Designing a minibinder against PqqD

The target is coenzyme PQQ synthesis protein D (PqqD) from Ornithinimicrobium, or possibly one domain of it. Its site is a stretch of beta strands and connecting loops, bordered by helices, that offers exposed backbone, hydrophobic patches and a few charged side chains.

Target sequence: MTAWERGEGWGVVDRPDGSDRGGCLYAASLVSGEIMVLQGAAAAVARAALESLDTTAIREAAAADLGVGQDEVDEDVVDELLEELVTLGLLRSR

Starting minibinder, 65 residues: MIKRYFLDDNNPDKDKATYKSLGLSEKEVKAAVKATGKELGVDLDPKKLSEKESIMLFLQYEANQ

In silico complex, binder last:
């Protein structure tokens, strides 16, 4: 059972109706001083992963967030985004 | 899309974190800094914090609510 959690030192702010960017996530690292702004599929996937959903549930949640059918959210794209977020340190697998 | 921003002013090859580049409201950020000081019992003077310090404090404060 794959579970995801926020990487150490990262704070995440979800602004679904943000002032200038629409629905986006802000992530800030106290360790590196890096700030990430996630939008679109990246934000949708990150949001779902931080709720500890498995990959299937993440795909469903991301499609709902984007307002599209599940067939428009490729499983490979979700996997690649998750791997990228782990590489960047925002997520870690449990 | 994932856009990466950095607080380091000495690296011209990296995008810099500012109110404008991050699409943040300066008013909202400064209000959050003031609220953080009140919650912690510390006098956080917005005039003594750089833009970058205020942004980081804002994001970390909001993340812990």
């Amino acid at each position: 059972m794959t579970a995801w959690e926020r990487g150490e030192g990262w704070g995440v702010v979800d602004r679904p109706d943000g002032s200038d960017r629409g629905g986006c996530l802000y992530a800030a690292s106290l360790v590196s001083g890096e700030i990430m702004v996630l939008q679109g599929a990246a934000a949708a996937v990150a949001r779902a992963a931080l709720e500890s959903l498995d990959t299937t549930a993440i795909r469903e949640a991301a499609a709902a967030d984007l307002g599209v059918g599940q067939d428009e959210v490729d499983e490979d794209v979700v996997d690649e985004l998750l791997e990228e977020l782990v590489t960047l340190g925002l997520l870690r697998s449990r | 899309m994932i856009k990466r921003y950095f607080l380091d002013d000495n690296n011209p090859d990296k995008d810099k974190a500012t109110y404008k580049s991050l699409g943040l409201s300066e008013k909202e950020v400064k209000a959050a800094v003031k609220a953080t000081g009140k919650e912690l019992g510390v006098d956080l003077d917005p005039k003594k914090l750089s833009e970058k310090e205020s942004i980081m404090l804002f994001l970390q404060y909001e993340a812990n609510q």

In the starting design, the binder's first strand pairs with the backbone of target I35, V37 and Q39. Its second helix lies across the neighboring surface, around target V13, A28 and L30. A binder loop covers target Y26, and the first helix supplies a salt bridge to target R15.

All structures here are computed, and every verdict on binding comes from a prediction about the interface rather than a measurement. Each variant makes one or more swaps in the running best and is compared with it. Target residues are always labeled as such; the rest belong to the binder.

1. R4E reverses a charge on the first strand, where R4 forms a salt bridge with target E34 and rests against target L88. The variant ranks far worse, and no reliable bound structure emerges. A likely cause is repulsion between the new glutamate and target E34.

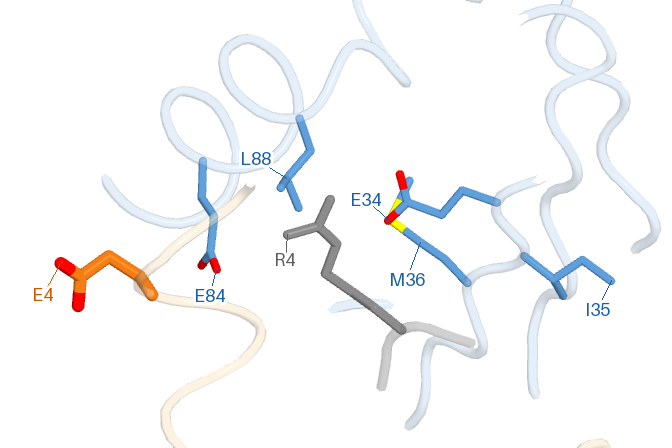
R4E laid onto the earlier design's pose, with the old side chain in gray, the new one in orange and target residues, including E34 and L88, in blue. Throughout, dashed lines are the polar contacts of just the one model drawn; the text follows the consensus of the predictions, so the two can differ.

2. A32S/M56F/A63S alters both helices. A32 has no stable contact with the target, M56 touches target A28, L30 and G33, and A63 sits against target G11 and V12. Predicted affinity rises, making this the running best. F56 keeps the methionine's partners and adds target S29 and I35, while neither serine gains a contact. Nearby, Y5 shifts its packing from target V37 to target I35, and L22 does the reverse. The ring's broader coverage may explain the gain, but the three swaps cannot be separated.

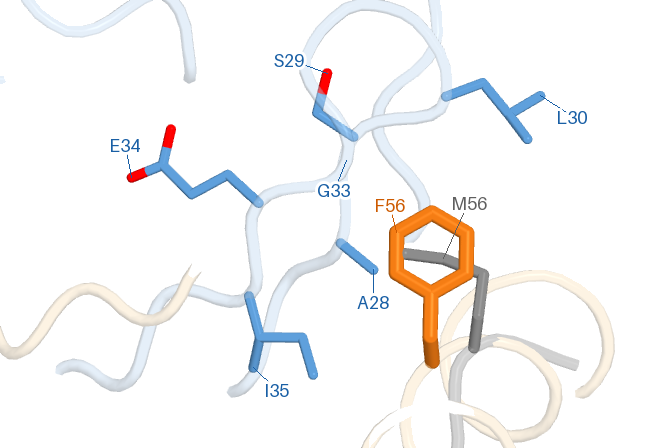
M56F beside target A28, S29, L30, G33 and I35.

3. A17Y puts a large aromatic residue at a loop position with no lasting target contact. The predicted effect is strongly negative, and the binder can no longer be placed with confidence. Contacts do not explain this; perhaps the loop has no room for the ring.

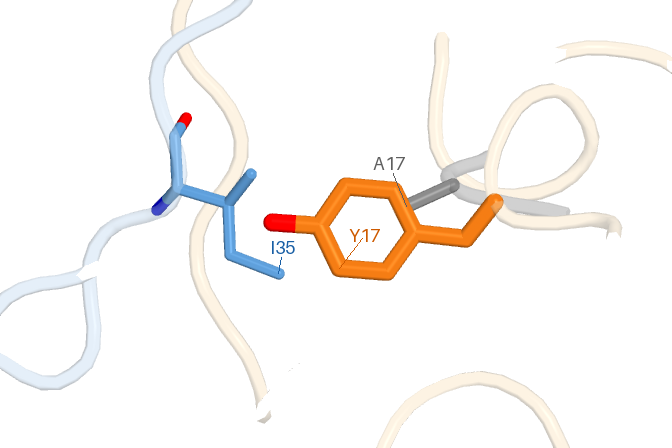
A17Y, shown with target I35.

4. R4Q replaces the arginine that meets target E34 and L88 with a neutral, polar residue. This variant ranks worse. Q4 still touches target E34, but a hydrogen bond replaces the salt bridge, and the contact with target L88 goes. Alongside R4E, this suggests that a positive charge suits the position best and a negative one least.

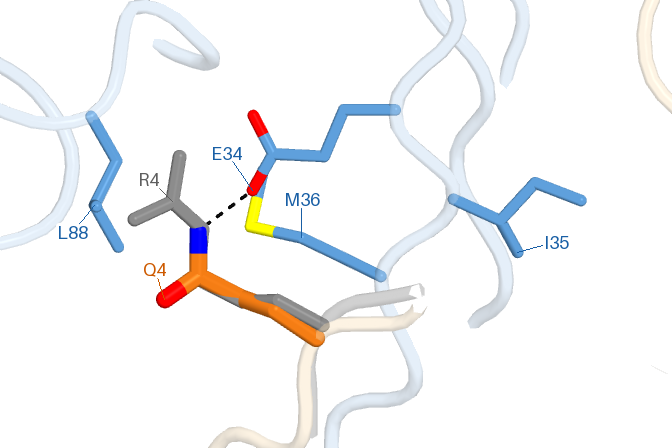
R4Q near target E34, I35, M36 and L88.

5. A17D gives an acidic side chain to the loop alanine, which has no regular partner on the target. Predicted affinity falls sharply, and the binding arrangement becomes uncertain. Since tyrosine and aspartate both fare badly, the binder's own fold may need something small and nonpolar here.

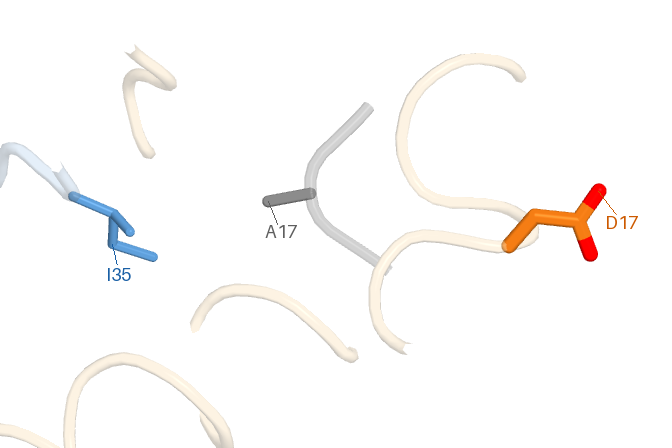
A17D laid onto the earlier design's pose, with target I35.

6. I55L moves the branch point of a second-helix side chain that leans on target I35. The predicted effect is negative. L55 makes no consistent target contact, and packing shifts elsewhere: L22 moves from target V37 to target I35, Y5 picks up target V37, and I2 reaches target L85. The two side chains are similarly hydrophobic, so shape probably makes the difference.

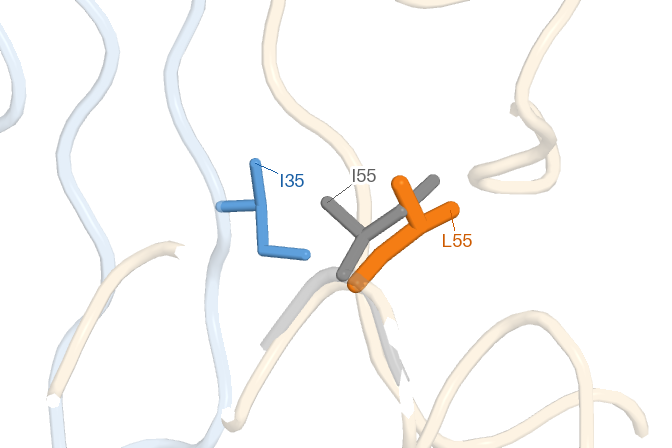
I55L next to target I35.

7. I2T/I55V/F56Q changes three hydrophobic residues. I2 lies against target M36, A42 and L88, I55 meets target I35, and F56 covers the patch around target A28 and G33. The combination ranks far worse and yields no dependable complex. Smaller or more polar side chains probably strip away too much nonpolar packing, though no single swap can be blamed.

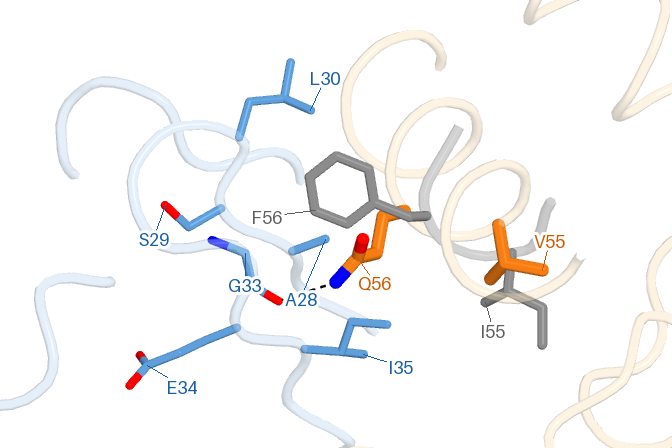
F56Q and I55V with target A28, S29, L30, G33 and I35.

8. F56Y adds a hydroxyl to the ring that contacts target A28, S29, L30, G33 and I35. Predicted affinity falls. Y56 gains a hydrogen bond to the backbone of target S29 but leaves target L30 and I35. Y5 and I55 also lose their packing against target I35, and Q60 loses its hydrogen bond to target G9. Accommodating the hydroxyl seems to cost more than the new bond returns.

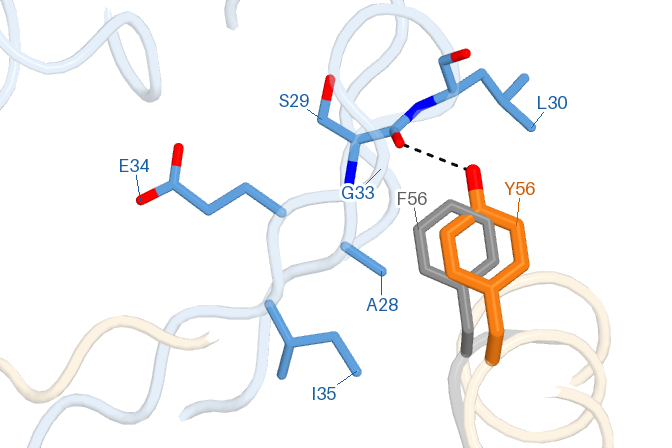
F56Y among target A28, S29, L30, G33 and I35.

9. E62L makes a second-helix position hydrophobic, where the glutamate only grazes target V13. The variant ranks far worse, with no trustworthy placement on the target. So light a contact does not account for the drop; the glutamate may matter more as part of the binder's polar surface.

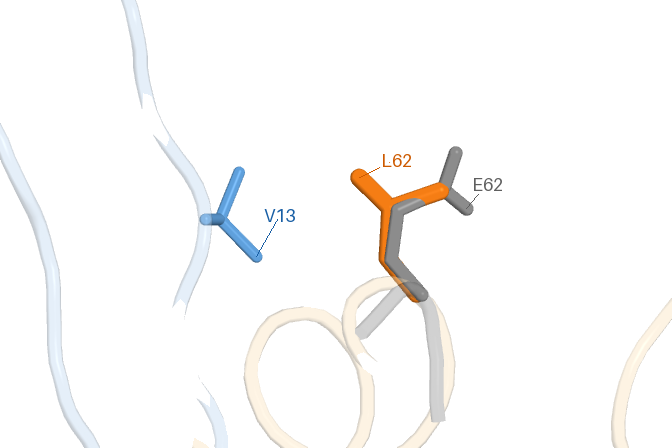
E62L beside target V13.

10. K16D reverses the charge of a loop residue that has no persistent target contact. The predicted effect is positive, and the swap joins the running best. D16 does not engage the target either, although L22 now packs against target Y26. An indirect effect on loop shape or charge balance is plausible.

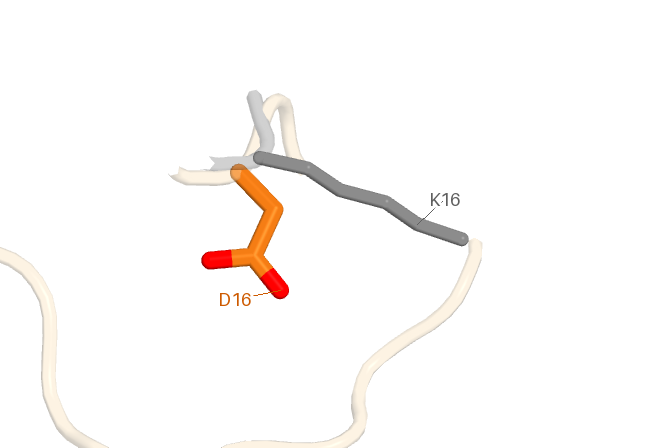
K16D, with no target residue close enough to draw.

11. L7V/E28Q/E62A touches three separate regions. L7 has packing and a backbone hydrogen bond with target G33, E28 forms the salt bridge with target R15, and E62 brushes target V13. Predicted affinity falls steeply, leaving no well-defined complex. Losing the salt bridge could contribute, as could either of the other swaps.

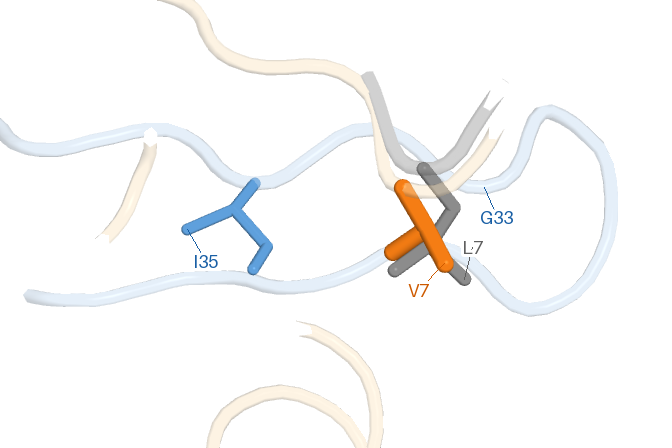
L7V with target G33 and I35.

12. T36L replaces a first-helix threonine that makes no sustained contact with the target. The variant ranks far better and becomes the running best. L36 gains no target partner, so the contacts leave this unexplained. Leucine generally favors helices more than threonine does, and it may steady the fold that supports the interface.

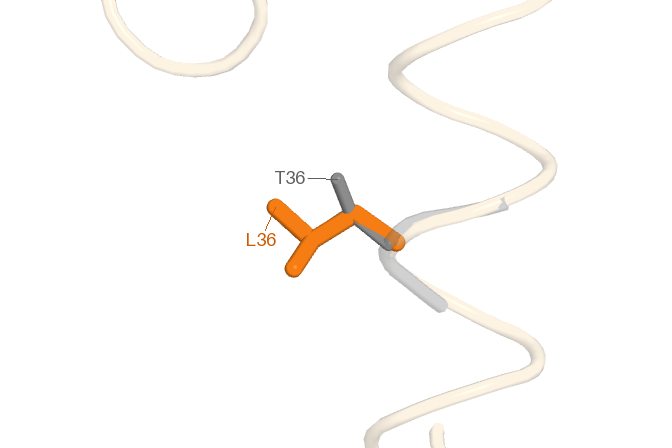
T36L, with no target residue near enough to appear.

13. Y5W/F56M/S63T alters the strand and the second helix. Y5 pairs with and rests on target I35, F56 spans the patch around target A28 and G33, and S63 touches target G11 and V12. The predicted effect is strongly negative, and the binder's position is unresolved. Methionine at 56 allows a complex in the starting design, so added bulk at 5 or 63 is a reasonable but unproven suspect.

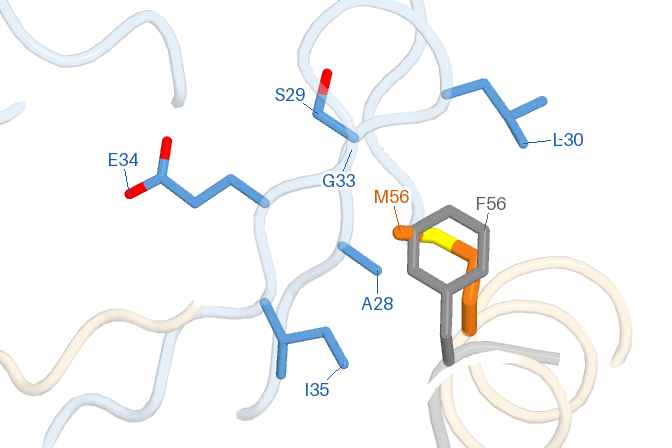
F56M near target A28, S29, L30, G33 and I35.

14. F6R/L7I/Y19F changes the end of the strand and two loop positions. F6 lies against target E34, L7 holds target G33, and Y19 has no regular target contact. This set ranks worse. R6 trades the packing on target E34 for a hydrogen bond to the backbone of target S32, while I7 keeps the leucine's contacts and F19 gains none. The lost aromatic packing may be responsible, though the other swaps could act through the fold.

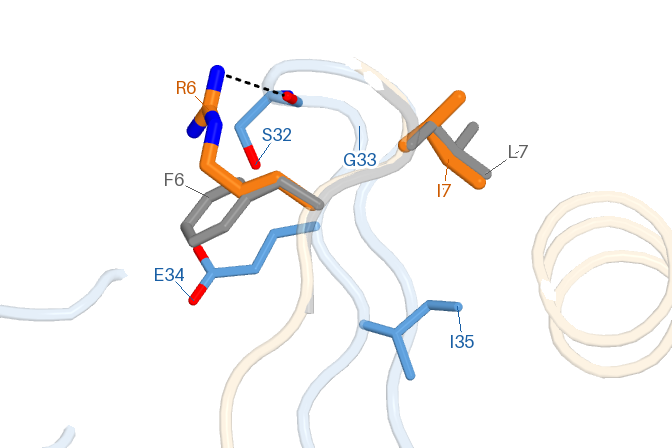
F6R and L7I alongside target S32, G33, E34 and I35.

15. M1W enlarges the first residue, which meets target Q39 through both packing and a backbone hydrogen bond. Predicted affinity falls a long way. W1 keeps the hydrogen bond but loses the packing. The rigid indole may be unable to settle where flexible methionine does, although the visible change is small for such a drop.

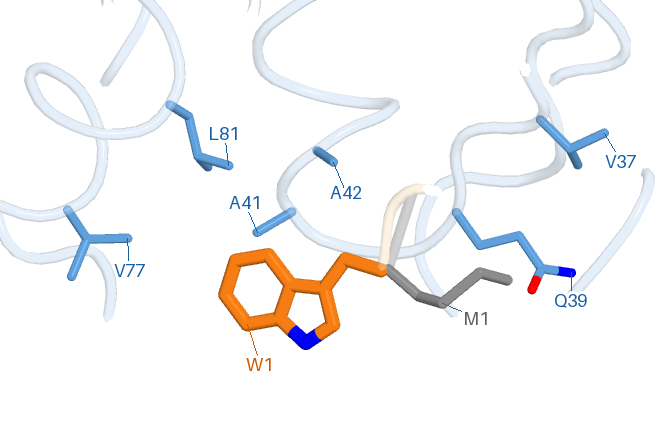
M1W with target V37, Q39, A42 and L81.

16. L24E puts a charge on a loop residue that nestles against target Y26. The result ranks far worse. E24 forms a salt bridge with target R15 but gives up target Y26, and I55 loses target I35. The new ion pair apparently cannot replace the hydrophobic packing, perhaps because E28 already pairs with that arginine.

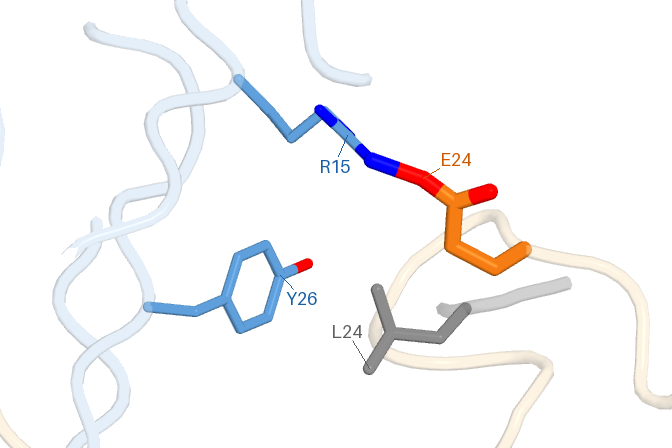
L24E near target R15 and Y26.

17. L7H introduces a polar ring just past the strand, where leucine packs against target G33 and hydrogen bonds to its backbone. The predicted effect is large and negative. H7 loses the hydrogen bond and only skims the glycine; I55 also leaves target I35, while I2 gains target L38. An aliphatic side chain may help hold this end of the strand in place, consistent with I7 preserving the bond earlier.

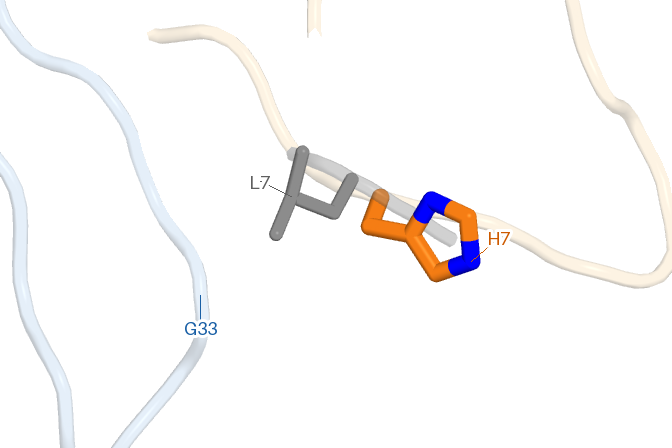
L7H beside target G33.

18. Q60S shortens a second-helix residue that hydrogen bonds to the backbone of target G9 and A28 and touches target L30. Predicted affinity falls sharply. S60 retains only target L30. F58 and L59 gain packing on target V13 and A27, respectively, while R4, I55 and S63 each lose some. Serine is probably too short to reach the glutamine's backbone partners.

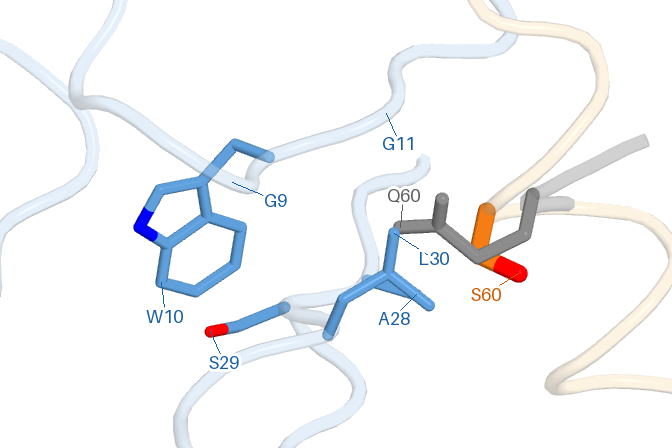
Q60S with target G9, A28 and L30.

19. S63W places a bulky ring near the end of the second helix, where serine sits against target G11 and V12. The variant ranks far worse. W63 keeps both partners and adds target R6, and Q60 gains packing on target A28. These added contacts do not explain the loss, but tryptophan may strain a close approach that alanine and serine allow.

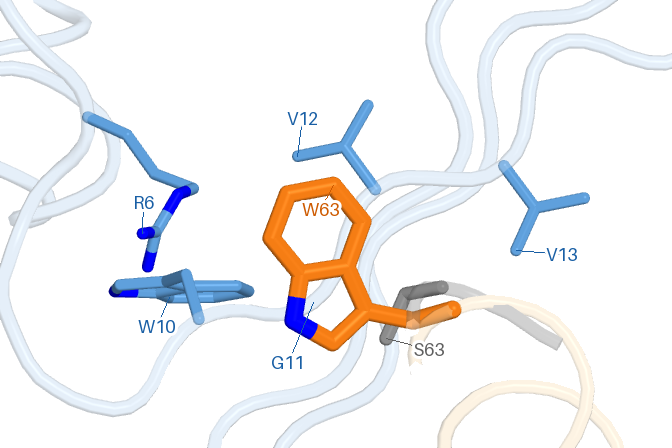
S63W near target R6, G11 and V12.

The best design overall is variant 12, which carries K16D/A32S/T36L/M56F/A63S. It ranks far better than the starting design, and its interface is predicted with confidence.

Final sequence: MIKRYFLDDNNPDKDDATYKSLGLSEKEVKASVKALGKELGVDLDPKKLSEKESIFLFLQYESNQ

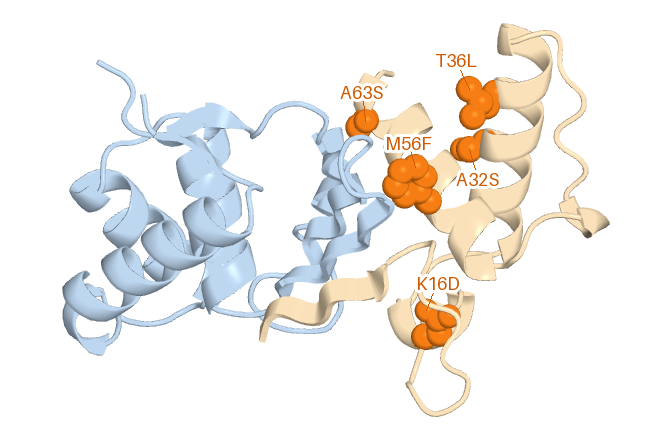
The whole final complex, with the target in pale blue, the binder in pale orange and side chains that differ from the start as orange spheres.

Against this target, the predictions favor a binder strand that extends the sheet, with M1, K3, Y5 and the adjoining L7 bonding to the backbone of target Q39, V37, I35 and G33. They prefer methionine to tryptophan at 1, a positive charge at 4 for target E34, and leucine at 7. The best design also keeps hydrophobic I2 against target M36 and L88, aromatic Y5 and F6, and acidic E28 opposite target R15, though these positions are varied only in combination.

Across the rest of the site, the predictions favor well-fitted nonpolar side chains: L22 and L24 on target Y26, I55 on target I35, and F56 and L59 around target A28. Position 60 appears to need glutamine's reach to the target backbone, and position 63 does best when small. Away from the main contacts, they favor aspartate at 16, alanine at 17, leucine at 36 and glutamate at 62.

The predictions argue against an acid facing target E34, bulky rings at 1, 17 or 63, and swaps that gain a hydrogen bond or salt bridge at the expense of hydrophobic packing.